# Mutating a nanobody against an ASCH domain-containing protein

The target is an ASCH domain-containing protein from the Patescibacteria group.

Target sequence: MKTLKFRKKLADMILSNTKDTTWRLFDDKDLSAGDEISFLVWETGEEFKRAKILDVNETTFGKLTDEDWNGHEKFESEKEMYETYSGYYHRPVDENSPVKVIKFELIK

Starting nanobody, numbered sequentially along the chain: QVQLQESGGGLVQAGGSLRLSCAASGTLFFIIAMGWYRQAPGKQREWVAGIYSDGDTEYADFVKGRFTISRDNAKNTVFLQMNSLKPEDTAVYYCNRLRRDRGLSNYPWGKGTQVTVSS

Backbone model:
């Protein structure tokens, strides 16, 4: 079963139904609509929920639309956003960086 | 709390020009495609123009080169320069997040700004 890891704060948002969208810059798992995914807490490695991928949109940060932001956590600034993703992936991130926008629904 | 605030509307004669502004307040940050929409009395709200955060733009067919959308990301502001205005452009103008399908976002709408074009 394919897995996705979330920092504890983001996992809490998923469980409270305030987050149903995740953005991934590198998808070494070929995440696709219809996939069943085990959601793991990053810090502990423990499964906290299972989900089904509803939709995948491949875009860039410079082309994000309302659909891509709906159900995604907010940032206080553009700088914070790019620093966050640069930190996740250990490389510079900018408006031309590709992003896979994944929408999901919880199943268990 | 985030609010969208439109301004710059007014009364203008046909053939005239207006420049609309859309400001975001609060913690909203504009790394998202934005659009202008309009609603004439008794009509449905309709998409007018869109701009991506990288600066690319798109326009509804009825604009026909008369309007120009732009943005100032440092000021969290989107603009609509409207030239060669026609009485048919009379409407309340709104900004909001742009959807790929050009439909209306569920993100809270501002009060809009009235544009009235007299013949």
């Amino acid at each position: 079963m394919k897995t996705l890891k979330f920092r504890k704060k983001l996992a809490d948002m998923i469980l409270s139904n305030t987050k149903d969208t995740t953005w991934r810059l590198f998808d070494d798992k070929d995440l696709s609509a219809g996939d069943e995914i085990s959601f793991l807490v990053w810090e502990t490695g423990e499964e906290f929920k299972r989900a089904k991928i509803l939709d995948v949109n491949e875009t860039t940060f410079g082309k994000l639309t309302d659909e891509d932001w709906n159900g995604h956590e907010k940032f206080e600034s553009e700088k914070e956003m790019y620093e966050t993703y640069s930190g996740y992936y250990h490389r510079p991130v900018d408006e031309n960086s590709p992003v896979k926008v994944i929408k999901f629904e919880l199943i268990k | 709390q985030v609010q969208l605030q439109e301004s710059g509307g007014g009364l203008v004669q046909a053939g005239g020009s207006l420049r609309l502004s859309c400001a975001a307040s609060g913690t909203l940050f504009f790394i998202i495609a934005m659009g202008w929409y309009r609603q004439a009395p008794g009509k449905q709200r309709e998409w007018v123009a869109g701009i991506y955060s990288d600066g690319d733009t798109e326009y509804a067919d009825f604009v026909k080169g008369r309007f120009t959308i732009s943005r100032d990301n440092a000021k969290n502001t989107v603009f609509l320069q409207m030239n060669s205005l026609k009485p048919e452009d009379t409407a309340v103008y709104y900004c909001n997040r742009l959807r790929r399908d050009r439909g209306l976002s569920n993100y809270p709408w501002g009060k809009g700004t009235q544009v009235t074009v007299s013949s």

All structures and binding outcomes here are computed predictions, and none was measured.

## Trial 1: R to K at position 100

The binder's R100, in CDR3, lay against target N57, T65 and E67, hydrogen-bonded to T65 and, through its backbone, E67, and formed a salt bridge with D68. Lysine was predicted to impair binding severely, and no reliable complex emerged. It kept the charge, so arginine's reach and branched hydrogen-bonding tip probably mattered.

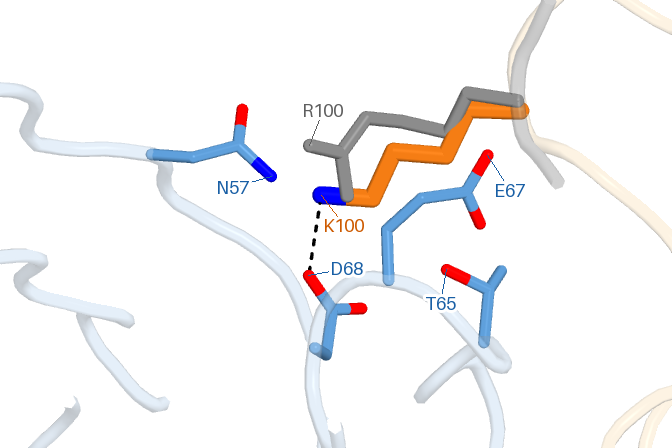
R to K at position 100 near target N57, T65, E67 and D68, with the old side chain gray, the new one orange and target residues blue. The close-ups each come from a single predicted structure, whose polar contacts are dashed; some don't hold up in repeat predictions, and the text doesn't count them.

## Trial 2: L to I at position 28, I to S at position 32

In CDR1, L28 had no consistent target contact, while I32 rested on target T65 and W69. The pair was expected to enhance affinity and became the running best.

Both new residues touched W69. Binder D56 settled against target K63 and binder R97 gained a hydrogen bond to target N70, while binder I31 lost its backbone bond to W69. The loop may have seated better, though neither mutation could be credited alone.

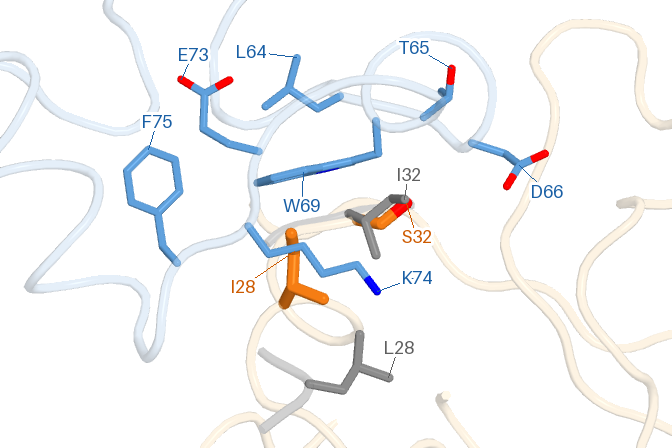
L to I at position 28 and I to S at position 32, near target T65, W69 and K74.

## Trial 3: L to I at position 98

Binder L98 made a backbone-to-backbone hydrogen bond with target D66. With isoleucine, the modelled interaction got weaker. That bond survived, but neighboring R99 stopped packing against D66, so branching close to the backbone may have shifted CDR3.

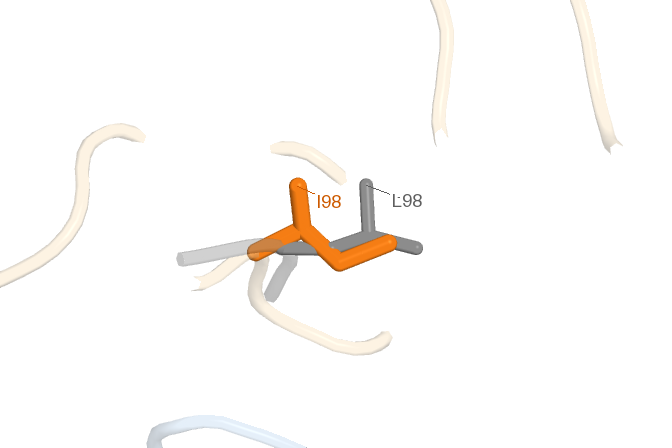
L to I at position 98, with no target residue close enough to draw.

## Trial 4: D to W at position 54

D54, in CDR2, sat against target G62 and K63, with a backbone hydrogen bond to the former and a salt bridge to the latter. Tryptophan underperformed badly in silico and left the placement uncertain. A bulky, uncharged ring probably fitted this turn poorly.

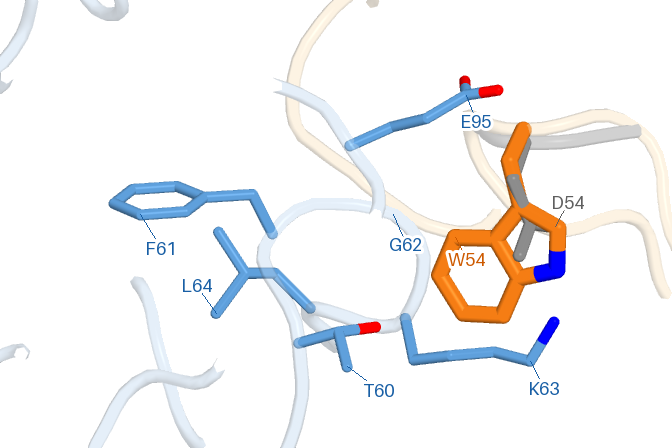
D to W at position 54, overlaid on the earlier pose near target G62, K63 and E95.

## Trial 5: Y to L at position 52

Binder Y52 leaned on target K63. Leucine was predicted to be very harmful, giving no dependable binding geometry. A flat aromatic ring can support a lysine's long side chain, and leucine presumably could not supply that surface.

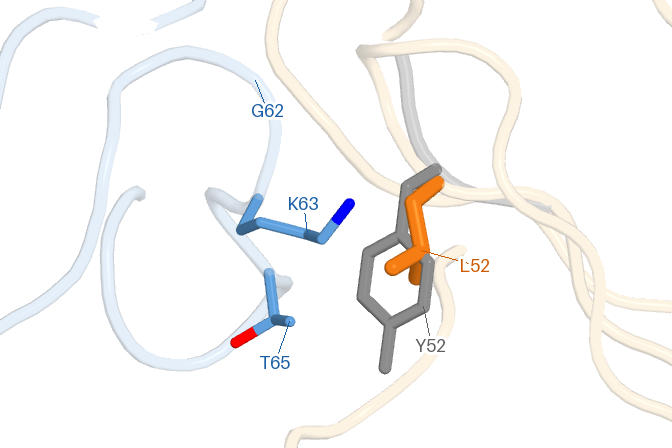
Y to L at position 52, overlaid on the earlier pose near target G62, K63 and T65.

## Trial 6: F to Y at position 29, S to T at position 105

Binder F29 made no lasting target contact, and S105 hydrogen-bonded to target D66. Together, the mutations were expected to reduce affinity sharply, and the complex could not be modelled with confidence. Threonine's extra methyl might have crowded D66, but this trial did not separate the two changes.

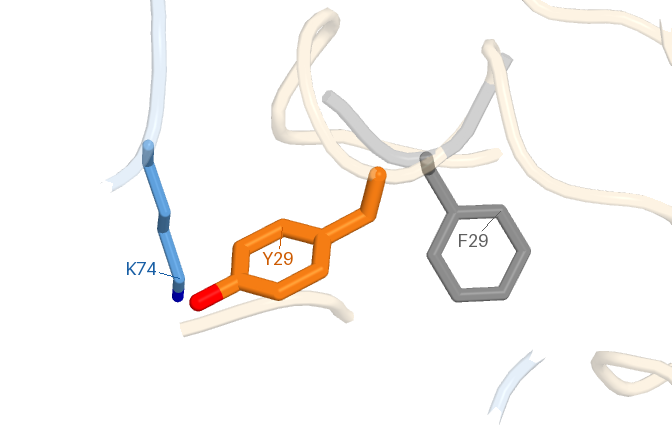
F to Y at position 29, overlaid on the earlier pose near target K74.

## Trial 7: S to Y at position 32, R to L at position 99

Binder S32 touched target W69, while R99 lay along target D66 and E67 and formed a salt bridge with E67. The modelled interaction got much weaker, with no convincing pose. Crowding at 32 or losing a positive charge beside acidic residues could each have been responsible.

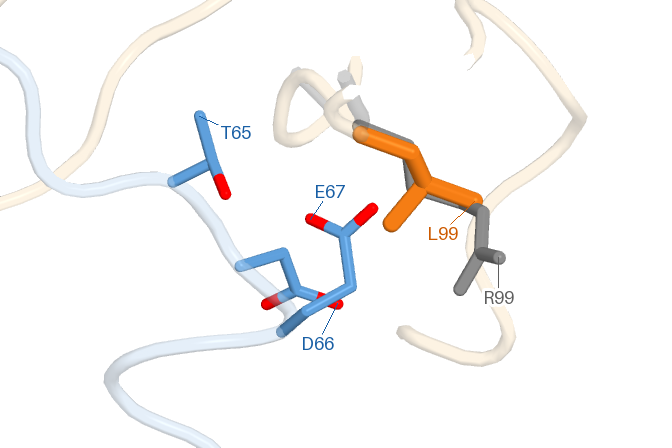
R to L at position 99, near target T65, D66 and E67.

## Trial 8: T to R at position 27, I to L at position 28

Binder T27 hydrogen-bonded to the backbone of target F75 and E76 and rested against E76, while I28 touched target W69. The pair was predicted to be harmless, but no improvement, and was not kept.

R27 lay across target K74, F75 and E76, trading the backbone bonds for a salt bridge with E76. L28 reached W69 and K74. The gains and losses may have cancelled.

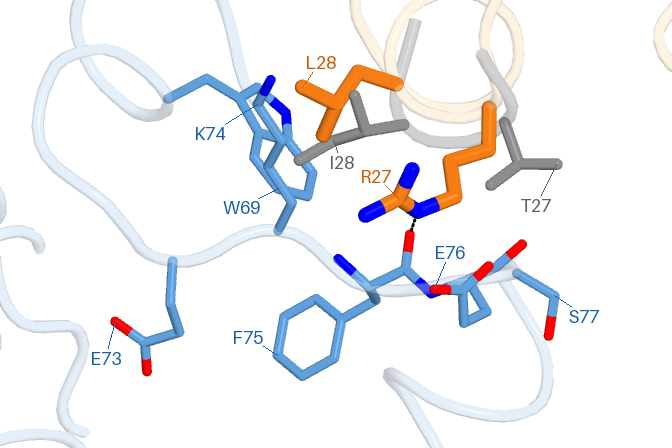
T to R at position 27 and I to L at position 28, near target W69, K74, F75 and E76.

## Trial 9: R to Y at positions 97 and 99

Binder R97 packed and paired its charge with target D66 and hydrogen-bonded to N70. R99 contacted target D66 and formed a salt bridge with E67. The double tyrosine was predicted to impair binding greatly and gave no trustworthy complex. Replacing both charges with rigid rings probably suited this acidic patch poorly, though each position's share was unknown.

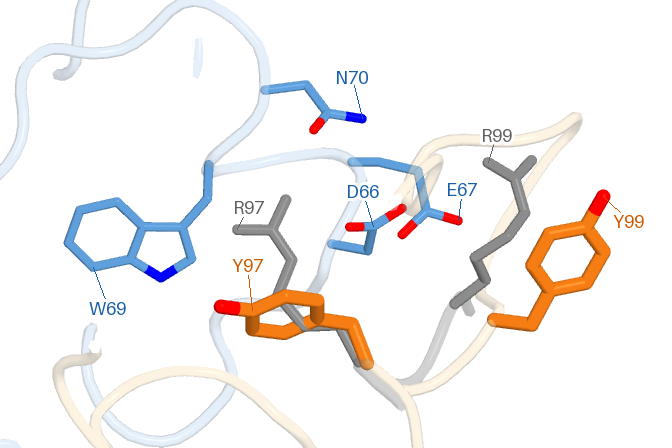
R to Y at positions 97 and 99, overlaid on the earlier pose near target D66, E67 and N70.

## Trial 10: A to M at position 33, S to Y at position 53

Binder A33 made a backbone hydrogen bond with target L64 and touched T65, while S53 hydrogen-bonded to the backbone of target G62. The variant underperformed by a wide margin in silico, without a well-defined pose. Either larger side chain might have pushed the closely paired backbones apart.

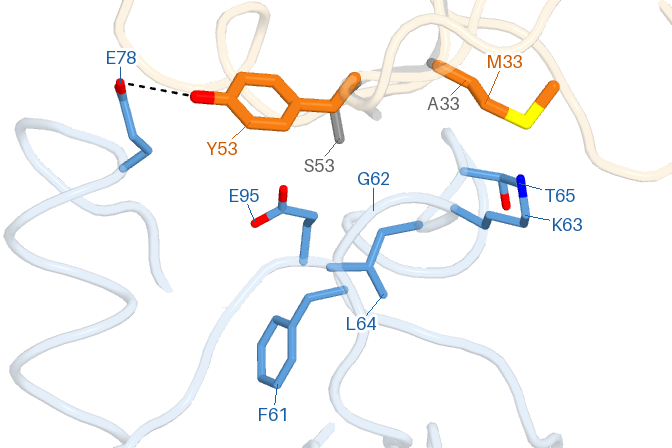
A to M at position 33 and S to Y at position 53, near target G62, L64, T65 and E78.

## Trial 11: F to Y at position 29, Y to G at position 107

Neither binder F29 nor Y107 touched the target consistently. The combination was predicted to be helpful and became the running best.

The new residues made no steady contact either, and binder R97 lost its bond to target N70, so the contacts did not explain the gain. Since Y29 was tolerated here, threonine at 105 became the likelier culprit in trial 6.

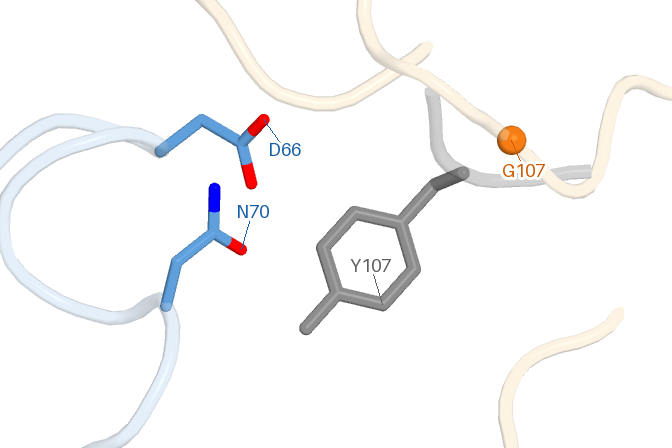
Y to G at position 107, near target D66 and N70.

## Trial 12: I to F at position 31, S to W at position 32

Binder I31 sat against target W69 and E78, while S32 only grazed target L64 and W69. These mutations were expected to reduce affinity greatly.

F31 retained the W69 and E78 contacts, and W32 reached W69 and K74. However, binder T27 lost its hold on target F75 and E76, and I28 left W69. The added bulk seemed to displace the start of CDR1.

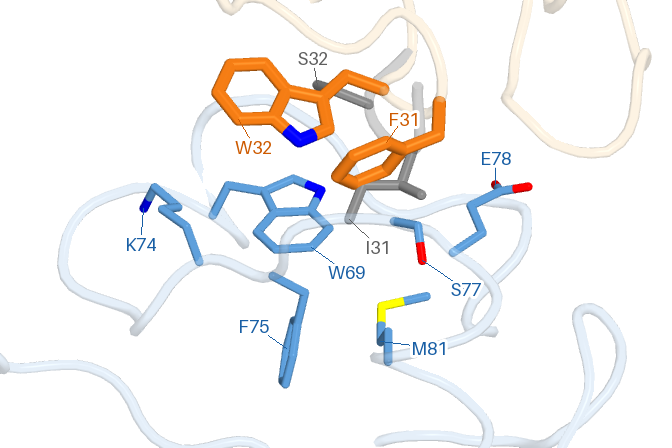
I to F at position 31 and S to W at position 32, near target W69, K74, E78 and M81.

## Trial 13: F to H at position 30, D to Y at position 56

Binder F30 brushed target E78, and D56 lay against target K63 in a salt bridge. Predicted binding was essentially unchanged, so the running best stood.

H30 made no regular contact, and Y56 touched K63 without the charge pairing. Binder I28 gained contact with target K74, and binder Y52 with target T65, perhaps compensating for the lost bridge.

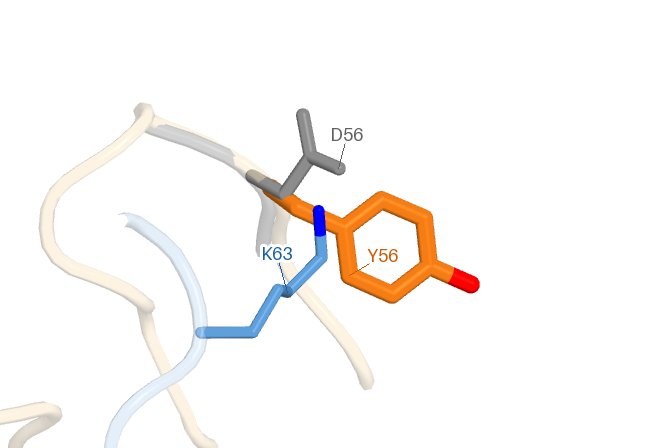
D to Y at position 56, beside target K63.

## Trial 14: T to I at position 27, R to M at position 100

Binder T27 bonded to the backbone of target F75 and touched E76, while R100 engaged target N57, T65, E67 and D68. The modelled interaction got far weaker, and no credible pose was found. Both mutations removed hydrogen-bonding groups, but trial 1 suggested that losing R100 could have been enough.

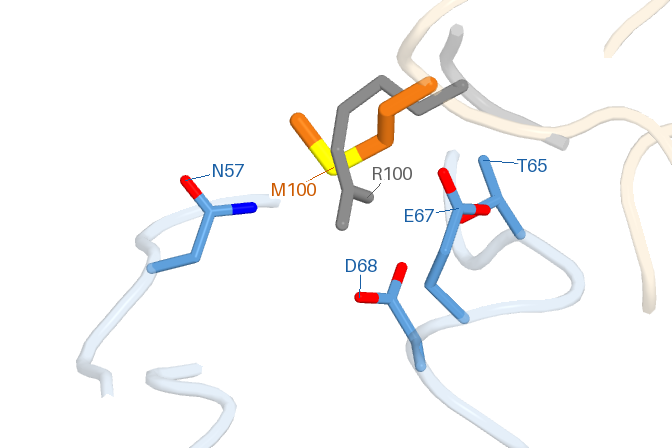
R to M at position 100, near target N57, T65, E67 and D68.

## Trial 15: S to H at position 105

Binder S105 hydrogen-bonded to target D66. Histidine was predicted to impair binding. It kept the bond and added packing against D66, yet binder T27 lost its contacts with target F75 and E76. The larger residue may have tilted the nanobody.

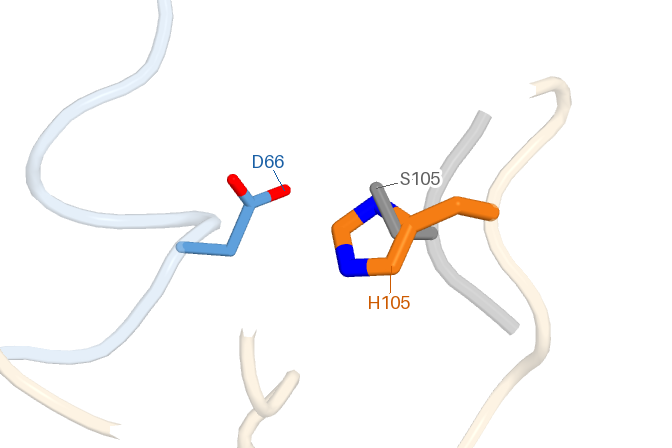
S to H at position 105, beside target D66.

## Trial 16: S to R at position 53

Binder S53 hydrogen-bonded to the backbone of target G62. Arginine outperformed the running best in silico and was carried forward.

R53 lay against G62, bonded to it backbone to backbone, and formed a salt bridge with target E78. That bridge probably outweighed the packing lost between binder D54 and target E95 and between binder D56 and target K63. Evidently, a long, flexible side chain could fit here.

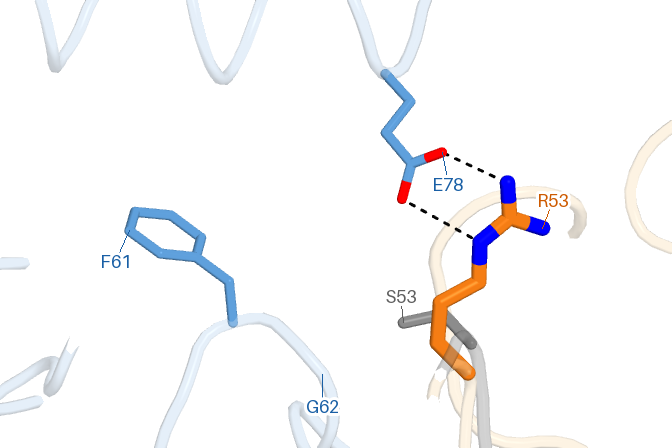
S to R at position 53, near target F61, G62 and E78.

## Trial 17: R to I at position 97

Binder R97 rested on target D66 and formed a salt bridge with it. Isoleucine was expected to leave affinity about the same and was not adopted.

I97 still touched D66, and binder R99 took over the salt bridge, which may explain the tolerance. Binder S32 also gained a hydrogen bond to target W69, while binder A33 lost contact with target T65.

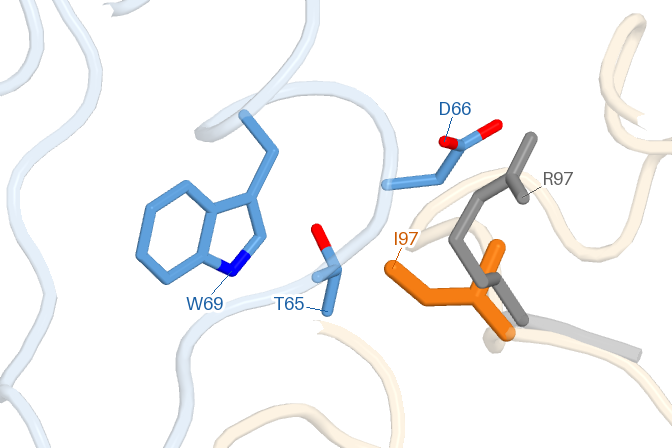
R to I at position 97, near target T65, D66 and W69.

## Trial 18: S to I at position 32, D to N at position 54

Binder S32 lightly touched target L64, T65, D66 and W69. D54 held target G62 through its backbone and K63 through its charge. The pair performed about level with the running best in silico and was set aside.

I32 packed against T65, D66 and W69, while N54 kept aspartate's contacts except the salt bridge. Either the effects offset each other, or asparagine's similar shape sufficed.

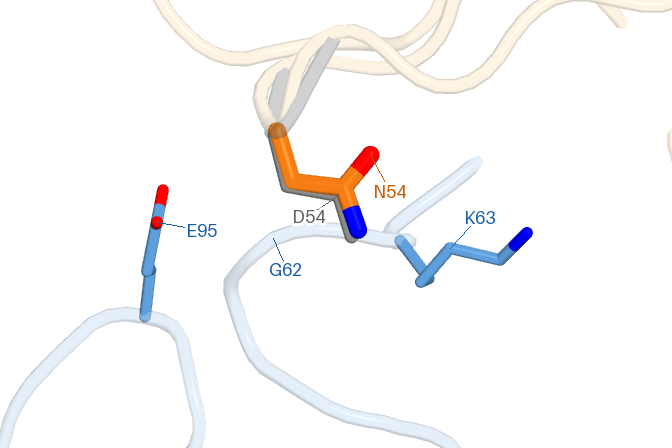
D to N at position 54, near target G62, K63 and E95.

## Trial 19: D to H at position 54

Binder D54 packed against target G62 and K63, with a backbone bond to G62 and a salt bridge to K63. Histidine was predicted to be harmful. It preserved the packing and backbone bond, but K63 lost its salt bridges to both position 54 and binder D56. Alongside the tryptophan and asparagine results, this suggested that the site prefers a compact polar residue to a ring.

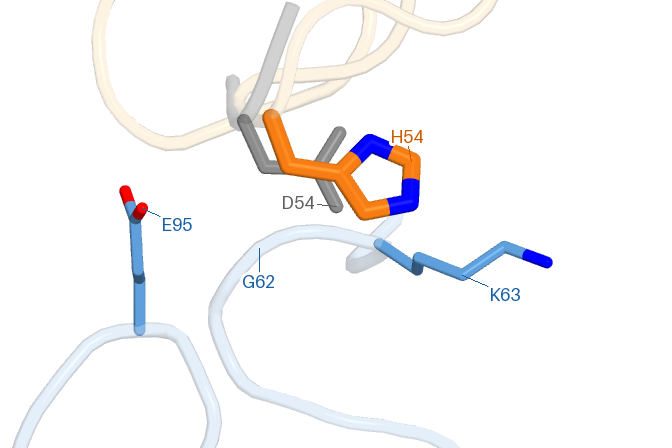
D to H at position 54, near target G62, K63 and E95.

## The final design and what this target wants

The best design came from trial 16 and was predicted to bind far better than the start, with a confidently modelled interface. It carried L to I at position 28, F to Y at position 29, I to S at position 32, S to R at position 53 and Y to G at position 107.

Final sequence: QVQLQESGGGLVQAGGSLRLSCAASGTIYFISAMGWYRQAPGKQREWVAGIYRDGDTEYADFVKGRFTISRDNAKNTVFLQMNSLKPEDTAVYYCNRLRRDRGLSNGPWGKGTQVTVSS

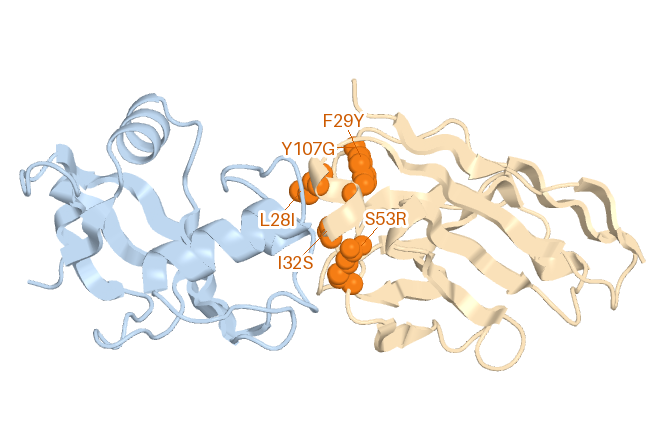
The final complex, with the target pale blue, the binder pale orange and side chains that differ from the start shown as orange spheres.

The predictions favored a positively charged CDR3 facing the target's acidic D66, E67 and D68. Arginine at binder position 100 looked essential, whereas R97 was replaceable with R99 present. Leucine at 98 and a small serine at 105 were preferred around target D66.

In CDR2, they favored aromatic Y52 against target K63, R53 reaching target E78, and a compact polar residue at 54, with an acid at 54 or 56 to pair with K63. Backbone bonds from binder positions 53, 54, 33 and 98 tied the loops to target G62, L64 and D66.

In CDR1, the favored pattern was aliphatic residues at 28 and 31 against target W69, serine or isoleucine at 32, and threonine or arginine at 27 beside target F75 and E76. The predictions argued against rings at 54 and, less certainly because the mutations came in pairs, against aromatic bulk at 31 and 32, enlarging A33 or removing R99.